# Binding an acidic loop and its neighboring helix

An aspartate flanked by two more aspartates marked this site on the target, a methylated-DNA-[protein]-cysteine S-methyltransferase DNA binding domain-containing protein from the FCB group.

Target sequence: MLKGFFKKVHEIVAGIPPGSVMTYGQIAAMAGNPRASRAVGYALRAVPDGVDIPWHRVVNSKGEISSRRTMQGDDDRVLQRVLLESEGVVFNRLSRIDLKKYQLVPEEHPAL

Starting 70-residue minibinder: MTREERLQRKYAKEFEALARELLRKKRRGELTPAFAALVDPSVAAFETEDLSGAALKRFIDTLRRGYRKQ

Here is the predicted structure of the unmutated complex.
């Protein structure tokens, strides 16, 4: 069911520190369904009342702020940019960030 | 005037009042560095972007939450 996937997405995103980002596709893969990057955006809108997750630290694979966080194309893009910039994230003149610099890559070893 | 227009005007006035207060506190050194880093970009966004009432409300709520946590 979507409940387990949403819970994993929330846990992954809650762990992104200030000044780092993850992509929708990265989170989808980490949550066990690499094809479900659109569902990551929906999961971020389904956060329970009183839970404050850093949804603003999620960007698309081009390092762009994406409206996929909302099903209706919410205009939160301005707020997201302000939040990221306050954390030291720099956007270039194409409104993209350098994922090599800012994308968090968790240190994990295969269980072999 | 429409409901959307009334909400936009309401939250624009509320944002301006909050921004004025936060700028004053920032000048006095009464904000943590992390929270103070939000203030100038938030003011700039308000002055340069066409923000809806809903977007302004989320912006205000975010700033108030940030202030309480700092």
């Amino acid at each position: 069911m979507l409940k387990g996937f949403f819970k994993k997405v929330h846990e992954i995103v809650a762990g992104i520190p200030p000044g780092s980002v993850m992509t929708y596709g990265q989170i989808a893969a980490m949550a066990g369904n690499p094809r479900a990057s659109r569902a990551v955006g929906y999961a971020l809108r389904a956060v329970p009342d009183g839970v404050d997750i850093p949804w603003h630290r999620v960007v698309n694979s081009k390092g762009e702020i994406s409206s996929r966080r909302t099903m209706q194309g919410d205009d939160d893009r301005v707020l997201q940019r302000v939040l990221l910039e306050s954390e030291g994230v720099v956007f270039n003149r194409l409104s993209r960030i350098d994922l090599k610099k800012y994308q968090l890559v968790p240190e994990e070893h295969p269980a072999l | 005037m429409t409901r959307e227009e009334r909400l936009q005007r309401k939250y624009a006035k509320e944002f301006e009042a909050l921004a004025r207060e936060l700028l004053r506190k920032k000048r006095r050194g009464e904000l943590t560095p992390a929270f103070a880093a939000l203030v100038d970009p938030s003011v700039a966004a308000f002055e340069t972007e066409d923000l809806s009432g809903a977007a302004l409300k989320r912006f205000i709520d975010t700033l108030r939450r940030g202030y309480r946590k700092q």

That aspartate, D75, shared a loop with D74 and D76, just ahead of a target helix presenting V78, L79, V82, L83, E85 and S86. Target D52 lay on a separate loop. All structures and outcomes here were model predictions, untested by experiment. Edits were always made to the binder.

## The central helix and its surroundings

The first candidate combined A37F, S42D, L51I and A55Y. Binder A37 had rested on target S86 and L51 on V78, while S42 and A55 grazed V82 and D75, respectively. Basically, the set pushed predicted binding sharply downward. No reliable pose emerged, possibly because aromatic rings crowded spaces that had held alanines.

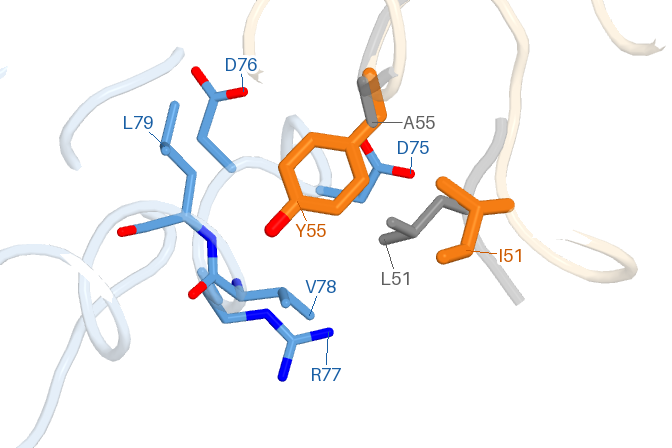
A55Y and L51I overlaid on the earlier pose near target D75, D76, R77, V78 and L79, with old side chains gray, new ones orange and target residues blue. Only one of the repeated predictions is pictured each time, with dashes for its possible hydrogen bonds; the discussion ignores those that don't recur across predictions.

G53A added a methyl group early in binder helix 3, where the glycine had no lasting target contact. Given this edit, the model expected essentially unaltered binding. The alanine also stayed clear of the target and was not kept.

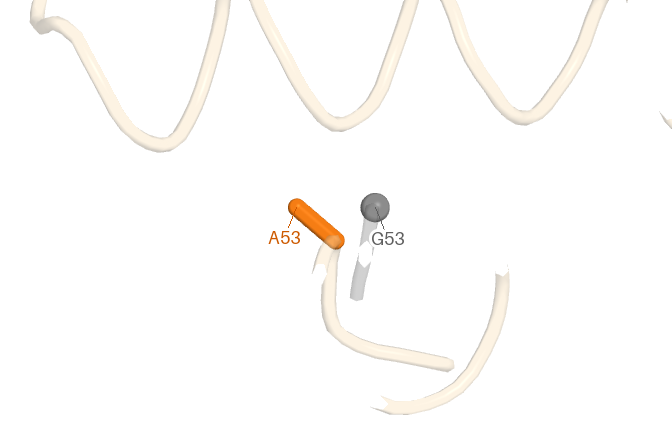
G53A, with no target residue near enough to draw.

Next came E49R, S52M, F59L and T62Q. In the binder's loop, E49 had leaned on target V78 and S52 had hydrogen-bonded to D75; on helix 3, F59 covered L79 and V82, and T62 met L79 and L83. With these edits, the modelled complex was much less stable. The binder could not be placed confidently, perhaps because it lost a hydroxyl in the loop and aromatic packing together.

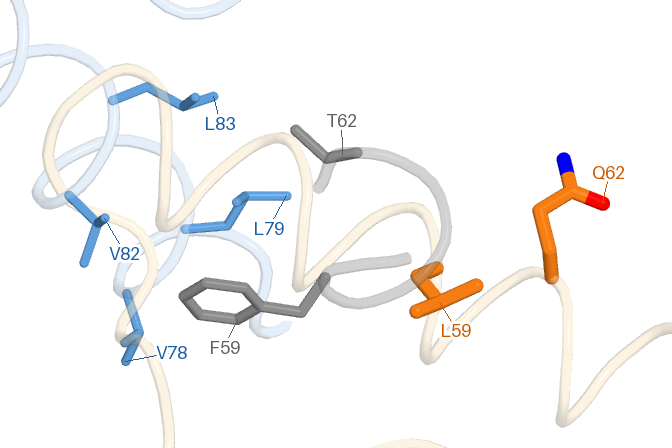
F59L and T62Q on the earlier pose, beside target V78, L79, V82 and L83.

## The aspartate loop

Another candidate made L38I, E49R, S52E and R58N. Binder R58 had formed salt bridges with target D75 and D76, L38 lay against V82, L83 and S86, E49 met V78, and S52 bonded to D75. Once these were made, binding was predicted to be far poorer. The pose was uncertain; removing a positive charge and adding a negative one beside the aspartates plausibly hurt.

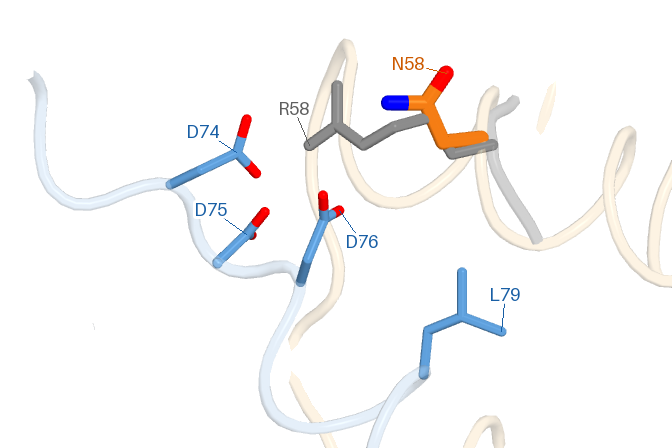
R58N on the earlier pose, with target D74, D75, D76 and L79.

A37N, R58F, F59N and R65Y altered the binder's contacts with target S86, the aspartates, the L79 and V82 patch and, marginally, D52. When they were applied, computed binding went down steeply. No dependable pose remained. The chemistry looked mismatched, with a nonpolar ring facing carboxylates and an amide facing hydrocarbon.

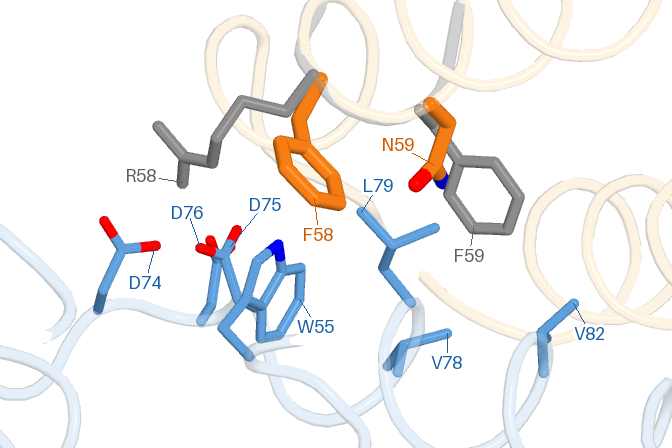
R58F and F59N on the earlier pose, among target W55, D74, D75, D76, V78, L79 and V82.

L38F and F59Y enlarged binder residues lying on the target helix, while R58I replaced the aspartates' partner and R65K changed a residue skimming target D52. The predicted outcome for engagement was a large loss. Without a settled pose, either crowding or lost charge pairing could have been responsible.

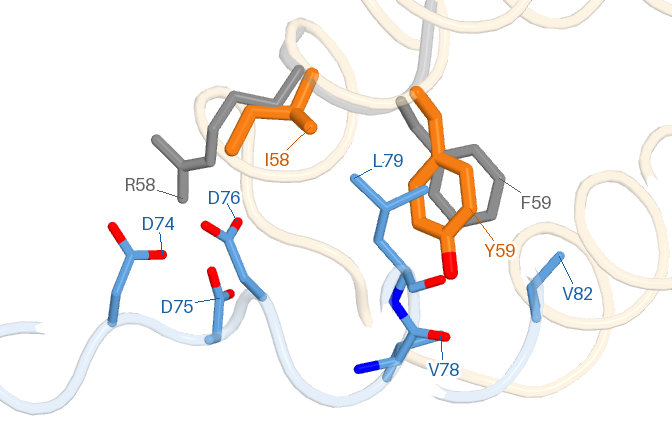
R58I and F59Y on the earlier pose, near target D74, D75, D76, V78, L79 and V82.

R58Y alone replaced the arginine that paired with target D75 and D76. This single edit drove predicted binding far downward. It was enough to leave the pose unresolved, suggesting that a neutral ring could not substitute for a flexible, positive side chain among carboxylates.

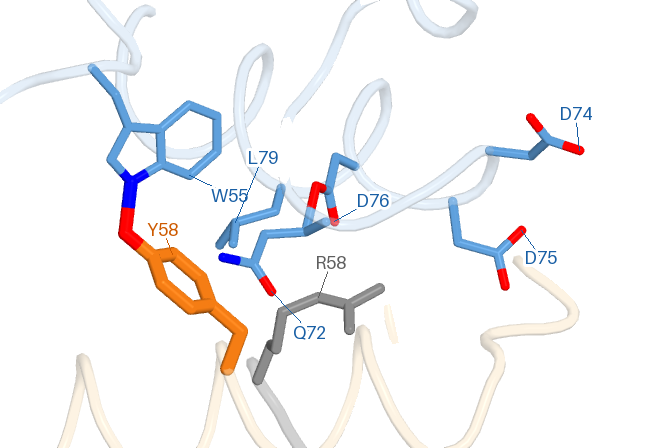
R58Y with target W55, Q72, D74, D75, D76 and L79.

A37E, S52K, A55Q and R65M followed. Binder A37 had touched target S86, S52 had bonded to D75, and A55 and R65 had brushed D75 and D52. Given these edits, the model expected greatly diminished binding. It found no convincing pose, so an extra positive charge near the aspartates was apparently insufficient in this company.

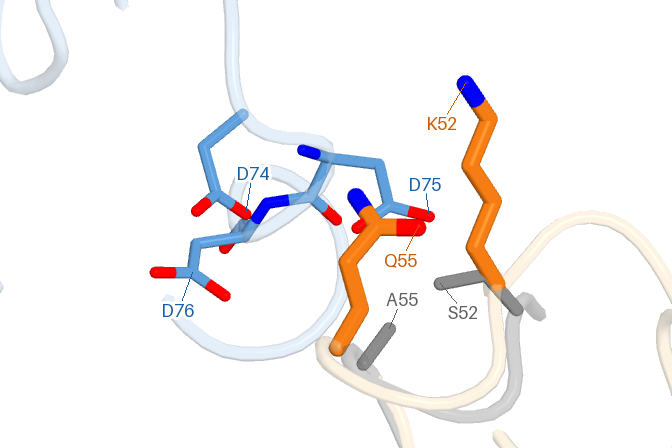
A55Q and S52K on the earlier pose, beside target D74, D75 and D76.

## The borders of the hydrophobic patch

E49I changed the binder loop glutamate that rested on target V78. With isoleucine there, the complex was predicted to be much less stable. I49 still lay against V78, so the contacts did not explain the loss.

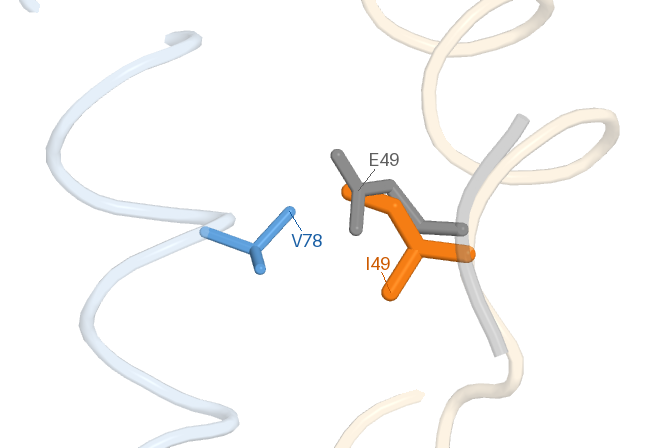
E49I beside target V78.

The next candidate carried L38F, A45M, E49D and K69R. Binder L38 and E49 had sat against the target helix, A45 had just reached V78 and V82, and K69 had formed a salt bridge with target D52. With these made, expected binding was far poorer. No pose was trustworthy, possibly because helix 2 had become too bulky.

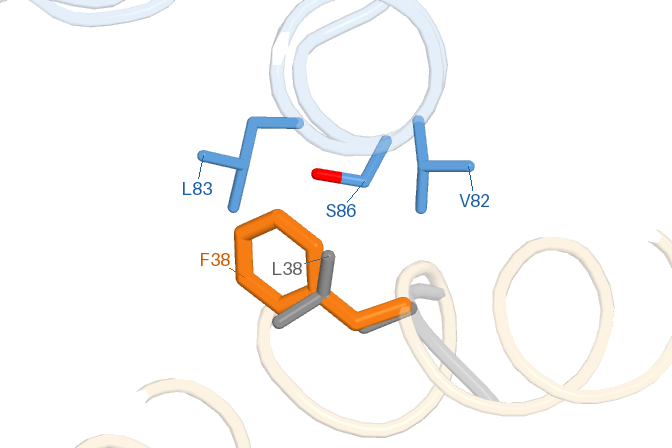
L38F on the earlier pose, against target V82, L83 and S86.

L51Y, A55I, T62F and R65P came together. Binder L51 had contacted target V78, T62 had met L79 and L83, and A55 and R65 lay just within reach of D75 and D52. On applying them, modelled binding fell a long way. The binder lacked a clear placement; proline may have disrupted helix 3, though the new rings were also suspects.

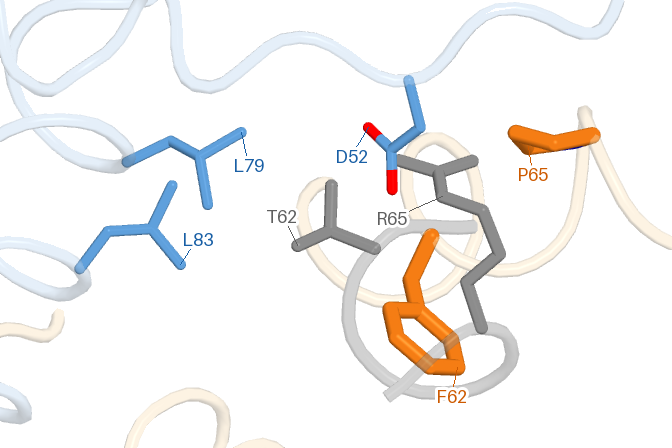
T62F and R65P on the earlier pose, with target D52, L79 and L83.

Then came A12K, S42A, A55I and R65K. Binder A12, on helix 1, had no persistent target contact, while S42, A55 and R65 only grazed target V82, D75 and D52. The predicted outcome for engagement was an improvement, and this became the working design.

Binder I55 now nestled against target D74, D75 and D76, and K65 formed a salt bridge with D52; K12 and A42 added no contacts. Elsewhere, binder R58 gained target L79 and F59 gained V78, while L38 lost V82 and L83, and T62 lost L79. Fuller loop coverage and the new charge pair were plausible causes, but neither was isolated. Both A55I and R65K had also appeared in losing combinations, a reminder that a set's result says little about each member.

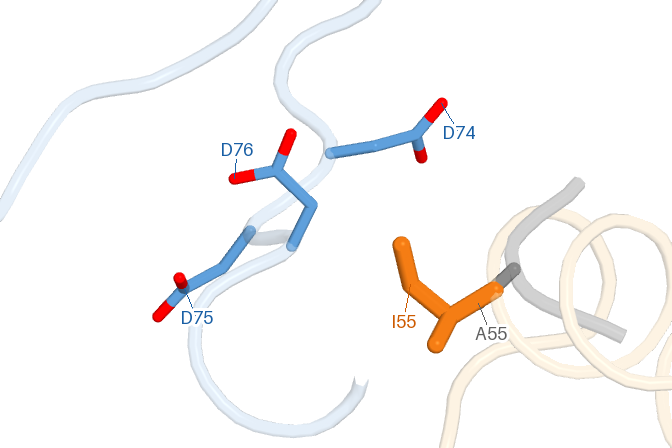
A55I beside target D74, D75 and D76.

## Binder helix 2 and the face of the target helix

F46Y added a hydroxyl to a helix 2 residue with no sustained target contact. Basically, it moved predicted binding nowhere. The tyrosine did not engage the target either, which probably explained the result, and the edit was dropped.

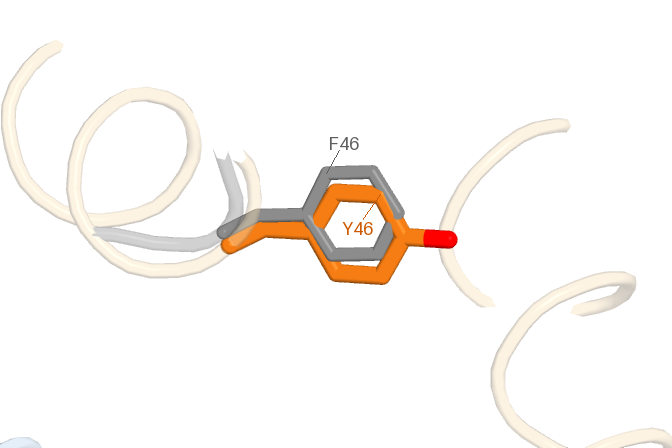
F46Y, with no target residue close enough to show.

P41K replaced a helix 2 proline that lay against target V82 and S86. Given this edit, the model expected improved binding, and it joined the working design. K41 rested on target E85 and S86, binder L38 regained L83, A54 reached D74, and K65 packed against D52. Lysine may have suited the nearby glutamate, although no salt bridge appeared; restoring a backbone NH may also have let the helix settle.

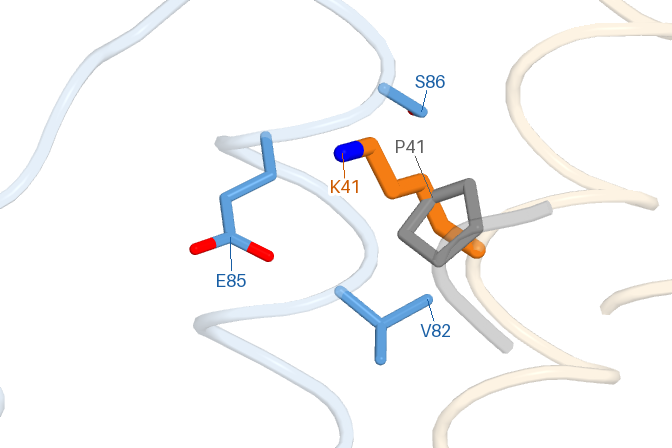
P41K with target V82, E85 and S86.

A37S, L38M, K41E and A45M all fell on helix 2. Binder A37, L38 and K41 had surrounded target S86, with L38 also on L83 and K41 on E85, while A45 skimmed V78 and V82. Once the binder acquired them, the computed complex was far less stable. No firm pose survived, and repulsion between binder E41 and target E85 was one possible cause.

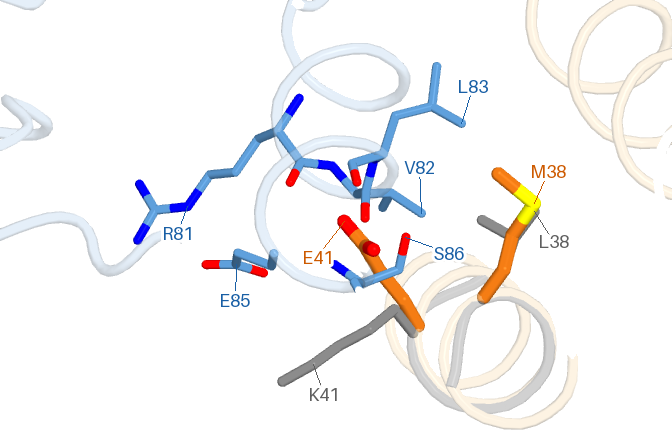
K41E and L38M on the earlier pose, near target R81, V82, L83, E85 and S86.

F59Y alone modified the binder ring spanning target V78, L79 and V82. With this edit made, binding was predicted to be much poorer. Y59 retained only L79, binder L51 lost V78, and A54 and I55 lost D74. The hydroxyl was probably hard to accommodate against hydrocarbon, displacing the ring and its neighbors.

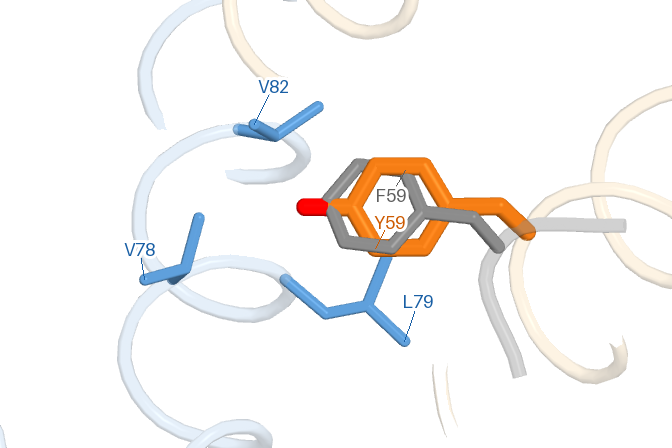
F59Y against target V78, L79 and V82.

K41G, A54G, R58Y and F59D were tried together. Binder K41 had touched target E85 and S86, A54 met D74, R58 paired with D76 and leaned on L79, and F59 covered the hydrophobic patch. With these applied, predicted binding dropped heavily. There was no credible pose, consistent with R58Y alone and with the likely cost of burying an aspartate.

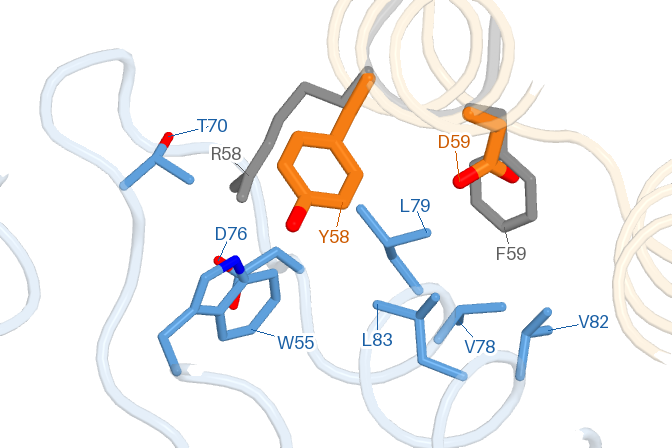
R58Y and F59D on the earlier pose, among target W55, T70, D76, V78, L79, V82 and L83.

## The whole interface

The best design carried A12K, S42A, A55I and R65K, followed by P41K, and was predicted to bind far better than the start, with a confidently modelled interface.

Final sequence: MTREERLQRKYKKEFEALARELLRKKRRGELTPAFAALVDKAVAAFETEDLSGAILKRFIDTLRKGYRKQ

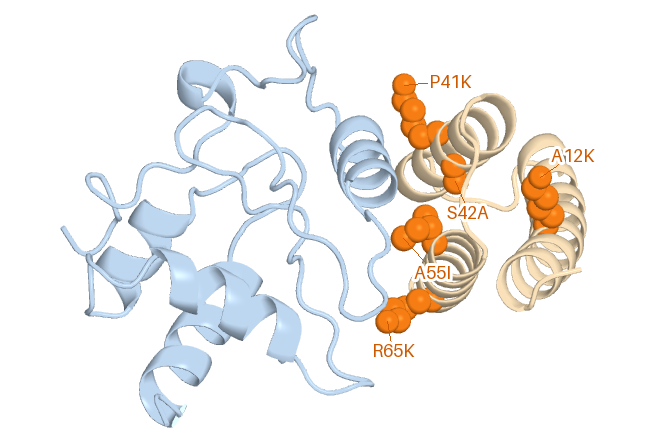
The final complex, with the target pale blue, the binder pale orange and side chains differing from the start as orange spheres.

The predictions favored a binder with a nonpolar center and positive charges around it. Single edits gave the clearest support: phenylalanine at 59 over target V78, L79 and V82, arginine at 58 paired with D76, lysine at 41 beside E85 and S86, and, for unexplained reasons, glutamate over isoleucine at 49. Isoleucine at 55 against the aspartate loop and lysine at 65 near target D52 were supported only within a group.

Binder A37, L38, L51, A54 and T62 completed the packing with small or aliphatic side chains, while S52 hydrogen-bonded to target D74 and K69 paired with D52. The predictions argued against trading the charge at 58 for a ring, adding polarity at 59, or replacing several established contacts at once.